The starting design is a 126-residue nanobody directed at a YCII-related domain-containing protein. It rests mainly against one target helix, which it holds with its CDR2 and CDR3 loops. All structures here are computed rather than measured, and every verdict on binding is a prediction drawn from the modelled interface.

Target sequence: MATFLVGLRRSGPEWDPSRPMEEQSDWSAHASFMDELVDAGFVVLGGPLADEHRVVHVVEAQSEEAVRATYARDPWSESHLLVDTIHPWTIRLDGRRRA

Starting nanobody: EVQLQASGGGLVQAGGSLRLSCAASGRTSSIKSMAWFRQAPGKEREFVTAIFSAAGYTSYTDSVKGRFTISRDNAKNTVYLEMNSLKPEDTAVYYCATSDGSKRINVNDEGDYDYWGQGTQVTVSS

Residues are numbered sequentially along each chain, not by an antibody scheme. The target helix presents the acidic Asp35, Glu36 and Asp39 alongside the nonpolar Phe33, Leu37, Val38 and Ala40. In the binder's CDR2, Phe52, Ala54, Ala55 and Tyr57 lie along this surface. From CDR3, Arg104 forms salt bridges to the target's aspartates, while Ile105 and Val107 hydrogen-bond to Asp39 through their backbones. The framework residue Lys65 touches the target's Gln62. Each round makes one or more swaps in the template, the best design so far, and is judged against it.

The first round, Ala55Pro in CDR2, is expected to give a much weaker binder. Ala55 sits against the target's Phe33 and makes backbone hydrogen bonds to Glu36 and Arg73. The proline variant cannot be placed on the target with confidence, so its contacts are unknown. Proline lacks an amide hydrogen and restricts the backbone, which probably suits neither the bonding nor the close fit here. The starting design remains the template.

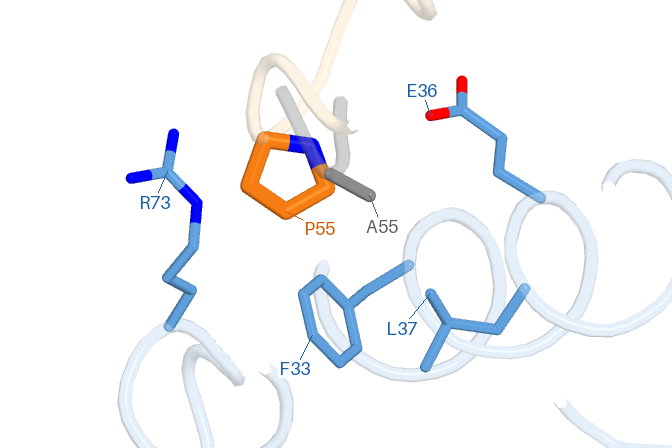
Ala55Pro laid onto the template's pose near the target's Phe33, Glu36, Leu37 and Arg73, with the old side chain gray, the new one orange and target residues blue. Dashes in these pictures mark polar contacts in a single prediction; the text goes by what most predictions agree on, which may be fewer bonds.

Round two, Phe52Tyr + Arg104Lys, is predicted to be very damaging. In the template, the Phe52 ring covers the target's Glu36, Asp39 and Ala40, and Arg104 lies against Asp35 and Val38 while pairing with Asp35 and Asp39. Both swaps look conservative, yet no reliable complex emerges. Tyrosine adds a hydroxyl that needs room and a partner, and lysine keeps the charge but loses the broad guanidinium group that can span carboxylates. Either could be responsible, and neither is kept.

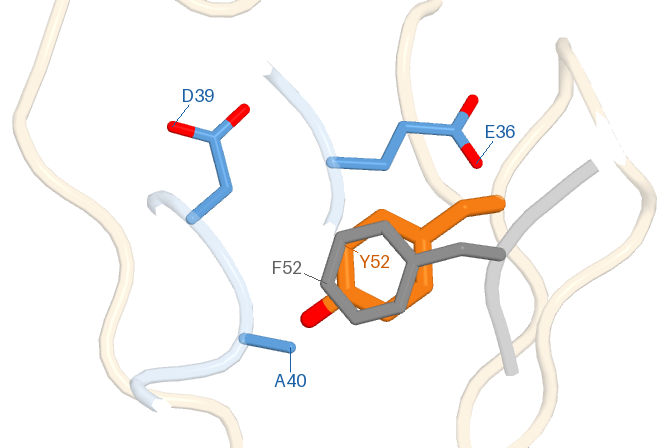
Phe52Tyr beside the target's Glu36, Asp39 and Ala40.

Next comes Phe52Gln + Gly56Pro, both in CDR2, which is expected to hurt badly. Glutamine replaces the ring lying on the helix with a flexible polar chain. Proline stiffens the loop at a glycine that only grazes the target's Glu36 and Arg73. The variant has no dependable pose, and the effects of the two swaps cannot be separated. The template stands.

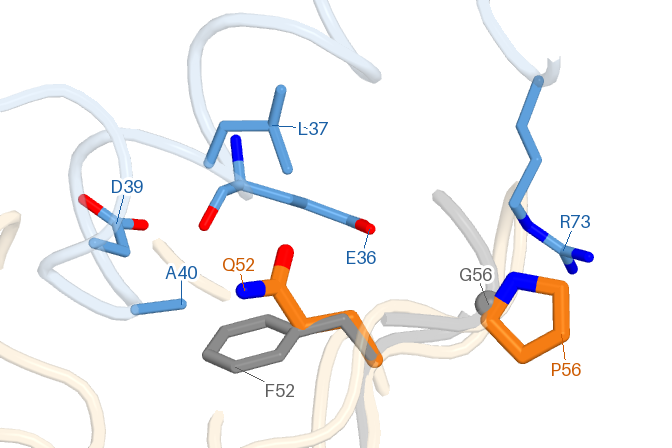
Phe52Gln + Gly56Pro laid onto the template's pose, with the target's Glu36, Leu37, Asp39, Ala40 and Arg73.

Round four tries Gly56Ser alone, and the result is expected to be a weaker binder. Gly56 offers the target very little contact, but even this small side chain leaves the binding pose uncertain. Glycine may matter because it permits a backbone turn that other residues resist, or because space is short near the target's Arg73. Serine is dropped.

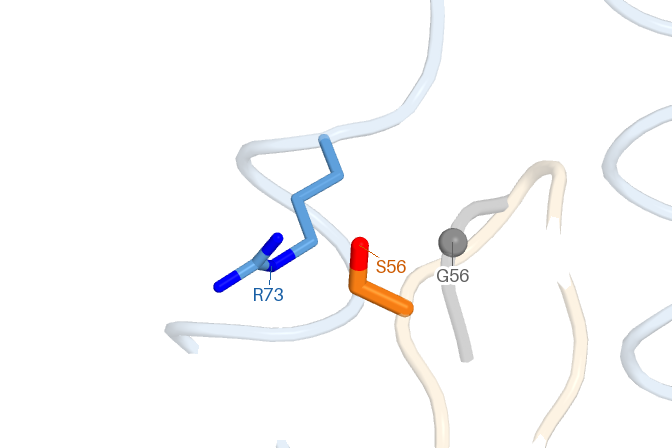
Gly56Ser next to the target's Arg73.

At the same position, Gly56Val is predicted to be severely damaging, and again the complex cannot be modelled with confidence. Valine is bulkier than serine and branches right beside the backbone. Its larger penalty fits the idea that this part of CDR2 needs glycine's small size or conformational freedom, so glycine stays.

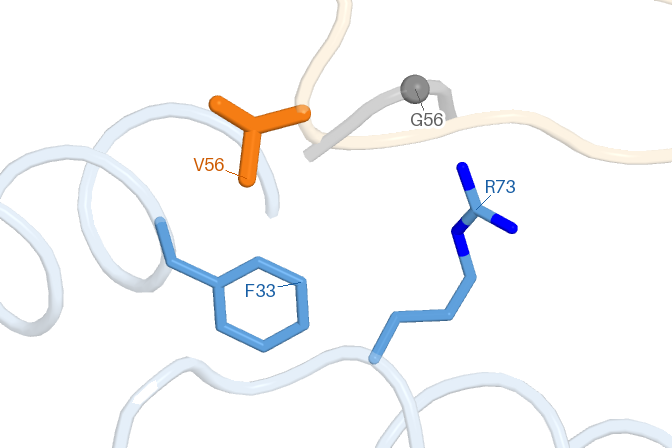
Gly56Val with the target's Phe33 and Arg73.

With Phe52Ile, round six is expected to yield a far weaker binder. Isoleucine is still hydrophobic, but the variant finds no convincing seat on the target. A flat ring can spread across the target's Glu36, Asp39 and Ala40 in a way that a shorter, branched chain probably cannot. Taken with the tyrosine and glutamine variants, this suggests that the site favors phenylalanine specifically, and it is retained.

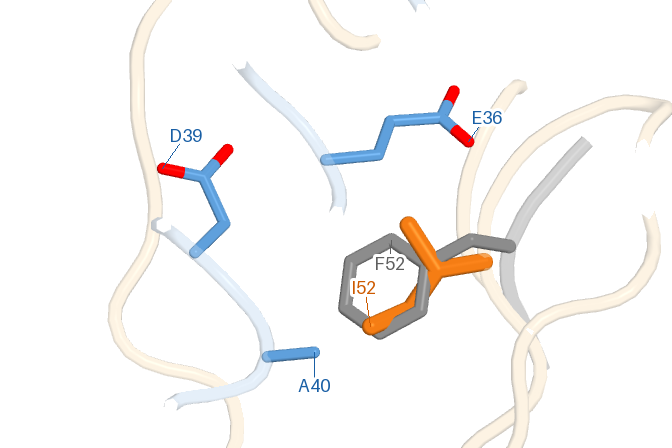
Phe52Ile laid onto the template's pose at the target's Glu36, Asp39 and Ala40.

Round seven pairs Ala54Val + Asn106Ser and is expected to hurt considerably. In CDR2, Ala54 touches the target's Ser32 and hydrogen-bonds to Glu36 through its backbone. In CDR3, Asn106 merely brushes Asp39. Valine adds branching close to one loop's backbone, and serine shortens a polar side chain in the other. With no trustworthy pose and two simultaneous changes, the cause is unresolved, and both swaps are discarded.

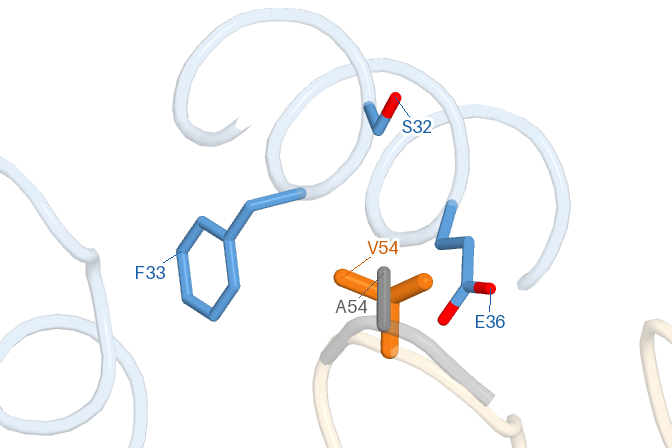
Ala54Val among the target's Ser32, Phe33 and Glu36.

The single swap Asn106Thr is predicted to be highly damaging and leaves the complex poorly defined. The faint contact between Asn106 and the target's Asp39 does not explain so large an effect. Asparagine may help shape the backbone between the binder's Ile105 and Val107, both of which bond to Asp39. If so, the serine at position 106 could account for the previous result, although valine at 54 is not thereby cleared. Asn106 stays.

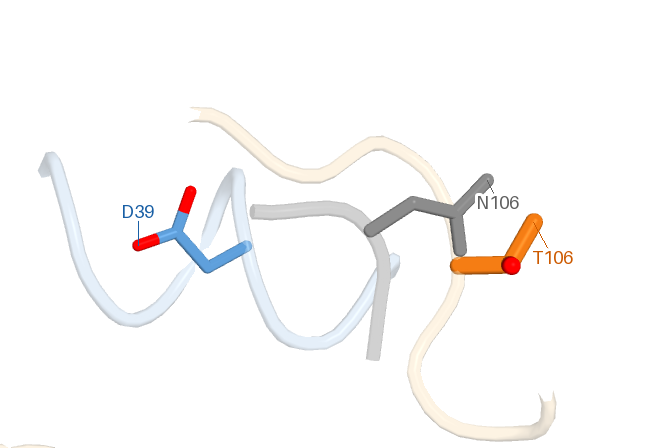
Asn106Thr near the target's Asp39.

Round nine, Ser53Lys + Asn108Asp, is expected to give a stronger binder. In CDR2, Lys53 only skims the target's Glu36, as the serine did, and in CDR3 neither residue at 108 makes lasting contact. The visible gain is in CDR1, where the binder's unchanged Lys32 now lies against Glu36 and forms a salt bridge with Asp39. The new charges may shift the loops, or Lys53 may add attraction to the acidic helix, but neither swap can be credited alone. Both enter the template.

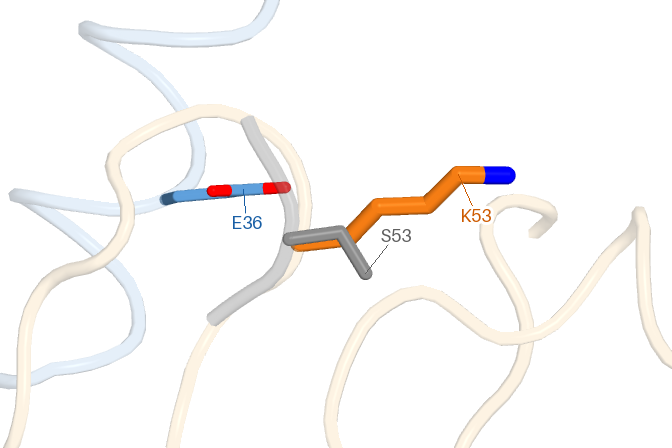
Ser53Lys beside the target's Glu36.

On this new template, Ala54Leu is predicted to be advantageous. Leucine keeps alanine's contact with the target's Ser32 and its backbone hydrogen bond to Glu36, and it also rests against Glu36. The binder's Lys32 loses its packing against that glutamate but keeps its salt bridge. Leucine branches farther from the backbone than valine, which may let it cover more of the helix without straining the loop. The comparison is tentative, because valine was tried only with another swap. Leu54 is carried forward.

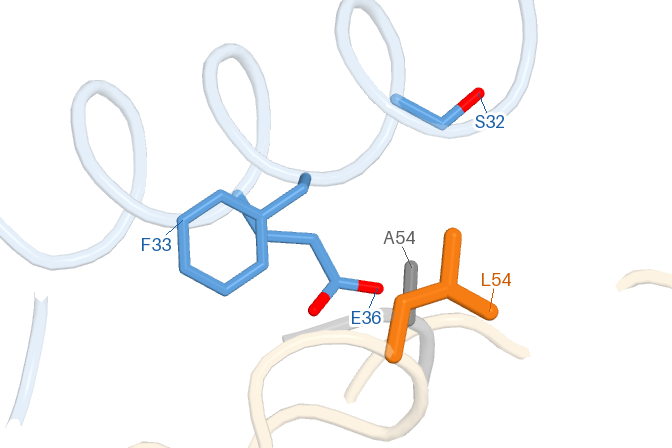
Ala54Leu among the target's Ser32, Phe33 and Glu36.

Round eleven makes Tyr57Trp in CDR2, which is expected to be a much weaker binder. Tyr57 nestles among the target's Leu37, Ala40, Phe42 and Thr70, a largely nonpolar patch well suited to an aromatic ring. With tryptophan, no credible pose is found. The wider double ring probably does not fit the space that tyrosine fills, and the template keeps tyrosine.

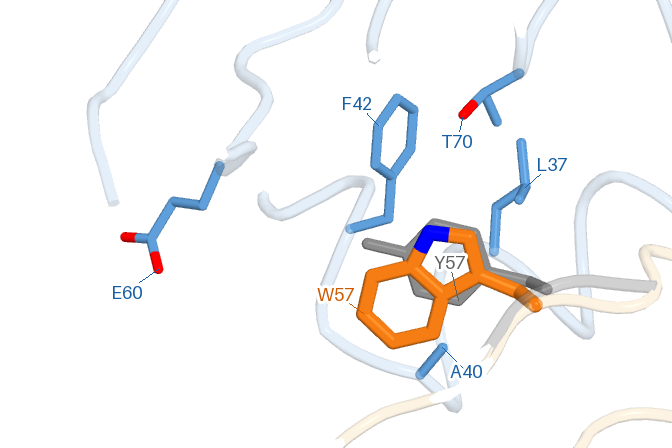
Tyr57Trp with the target's Leu37, Ala40, Phe42, Glu60 and Thr70.

Ala55Asn, in round twelve, is expected to hurt greatly. Unlike proline, asparagine keeps the backbone amide hydrogen, yet this variant too has no well-defined position on the target. It puts a larger, polar group where a methyl meets the target's Phe33. Both results suggest a tight site in which alanine lets the backbone approach Glu36 and Arg73. Ala55 remains.

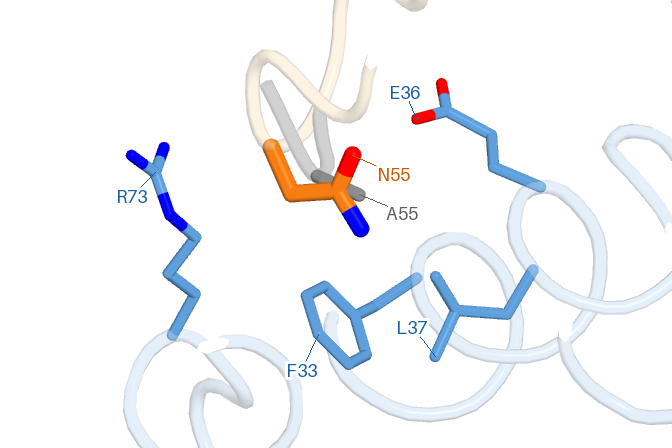
Ala55Asn laid onto the template's pose near the target's Phe33, Glu36, Leu37 and Arg73.

Round thirteen turns to CDR3 with Arg104Gly, a swap predicted to be very damaging. In the current template, the arginine lies along the target's Asp35, Val38 and Asp39 and forms salt bridges with both aspartates. Glycine can provide neither packing surface nor charge, and it may also loosen the loop. The complex is no longer confidently modelled, which supports an anchoring role for the arginine. The template is unchanged.

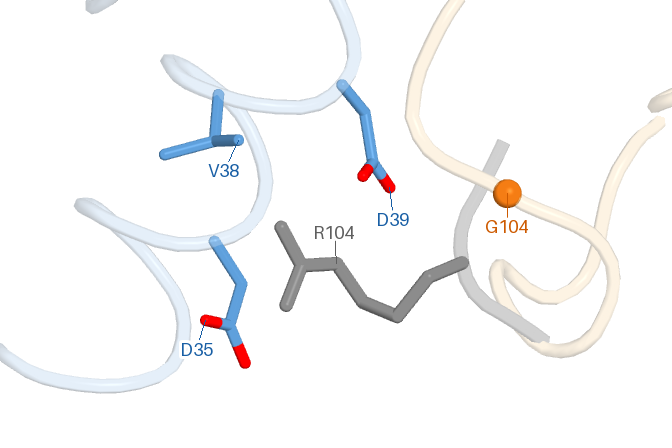
Arg104Gly laid onto the template's pose by the target's Asp35, Val38 and Asp39.

The combination Ala55Asn + Gly56Gln is expected to make a far weaker binder. It enlarges both the alanine against the target's Phe33 and the glycine at the fringe of Arg73, and it gives no reliable pose. Asparagine alone already carries a large predicted penalty, so the round shows only that glutamine does not rescue it. Neither swap is adopted.

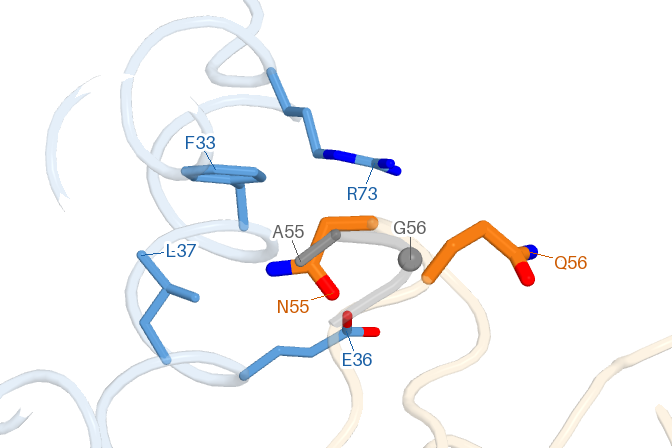
Ala55Asn + Gly56Gln laid onto the template's pose, with the target's Phe33, Glu36, Leu37 and Arg73.

In round fifteen, Val107Asn is predicted to be strongly damaging. This CDR3 valine leans on the target's Ala40 and shares a backbone-to-backbone hydrogen bond with Asp39. Asparagine could in principle make the same bond, but the variant's placement is uncertain. The nonpolar side chain probably both suits Ala40 and holds the backbone in position, so valine is kept.

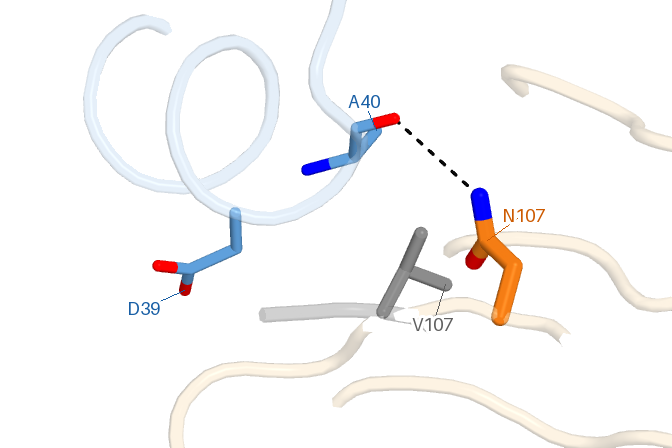
Val107Asn beside the target's Asp39 and Ala40.

Round sixteen, Arg104Thr + Ile105Ala, is expected to hurt severely. Threonine is too short and lacks the charge to replace arginine's salt bridges to the target's Asp35 and Asp39. Alanine trims Ile105, which presses against Asp39 and bonds to it through the backbone. No dependable complex results. Given the glycine variant, losing arginine may be explanation enough, and the cost of Ile105Ala remains unknown. Both swaps are set aside.

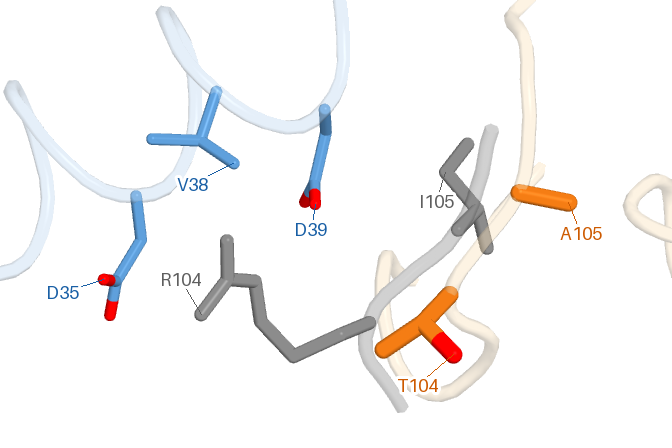
Arg104Thr + Ile105Ala with the target's Asp35, Val38 and Asp39.

Ser99Ala, near the base of CDR3, is expected to help. Neither serine nor alanine makes sustained contact with the target, so direct contacts do not explain the gain. Elsewhere, the binder's Ser59 in CDR2 acquires a hydrogen bond to the backbone of the target's Ala40. Removing the hydroxyl at position 99 may let the loops settle slightly differently. Ala99 joins the template.

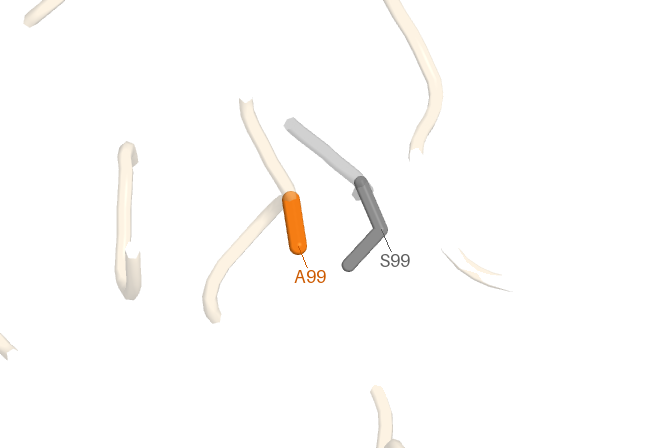
Ser99Ala, with no target residue close enough to be drawn.

This template is the best design of the series, carrying Ser53Lys + Ala54Leu + Ser99Ala + Asn108Asp. It is expected to be a much stronger binder than the starting design, although its modelled interface is only moderately confident. In that model, the binder's Lys32 once more lies against the target's Glu36, and Lys65 is no longer among the contacts.

Final nanobody: EVQLQASGGGLVQAGGSLRLSCAASGRTSSIKSMAWFRQAPGKEREFVTAIFKLAGYTSYTDSVKGRFTISRDNAKNTVYLEMNSLKPEDTAVYYCATADGSKRINVDDEGDYDYWGQGTQVTVSS

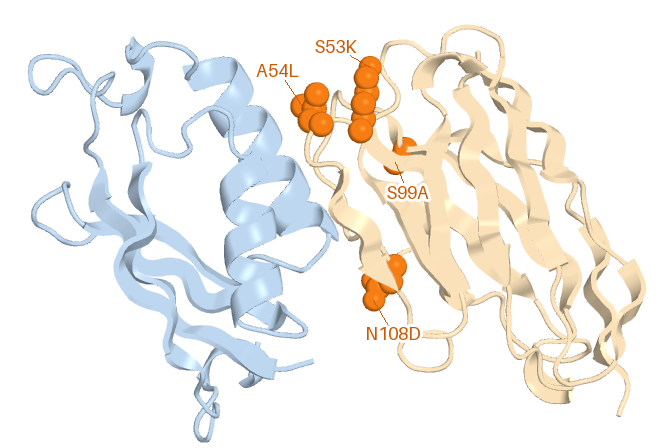
The whole final complex, with the target pale blue, the binder pale orange and the side chains that differ from the start shown as orange spheres.

The predictions favor a binder that meets the target helix from Ser32 to Ala40 with both charge and close packing. Positive side chains suit its aspartates, with the binder's Arg104 spanning Asp35 and Asp39 and Lys32 also pairing with Asp39. The binder's Ile105 and Val107 supply backbone hydrogen bonds to Asp39, with a nonpolar side chain preferred at 107 and asparagine between them. In CDR2, the favored pattern is a plain phenyl ring at 52, leucine at 54, a small alanine at 55, glycine at 56 and tyrosine at 57 for the patch around the target's Phe42.

The same predictions argue against proline or added bulk at binder positions 55 and 56, tryptophan at 57, a polar amide at 107, and replacing Phe52, Arg104 or Asn106. They leave more room at the edge of the interface and behind it, where leucine at 54, alanine at 99 and the combination of Lys53 and Asp108 improve predicted binding while the central contacts stay in place.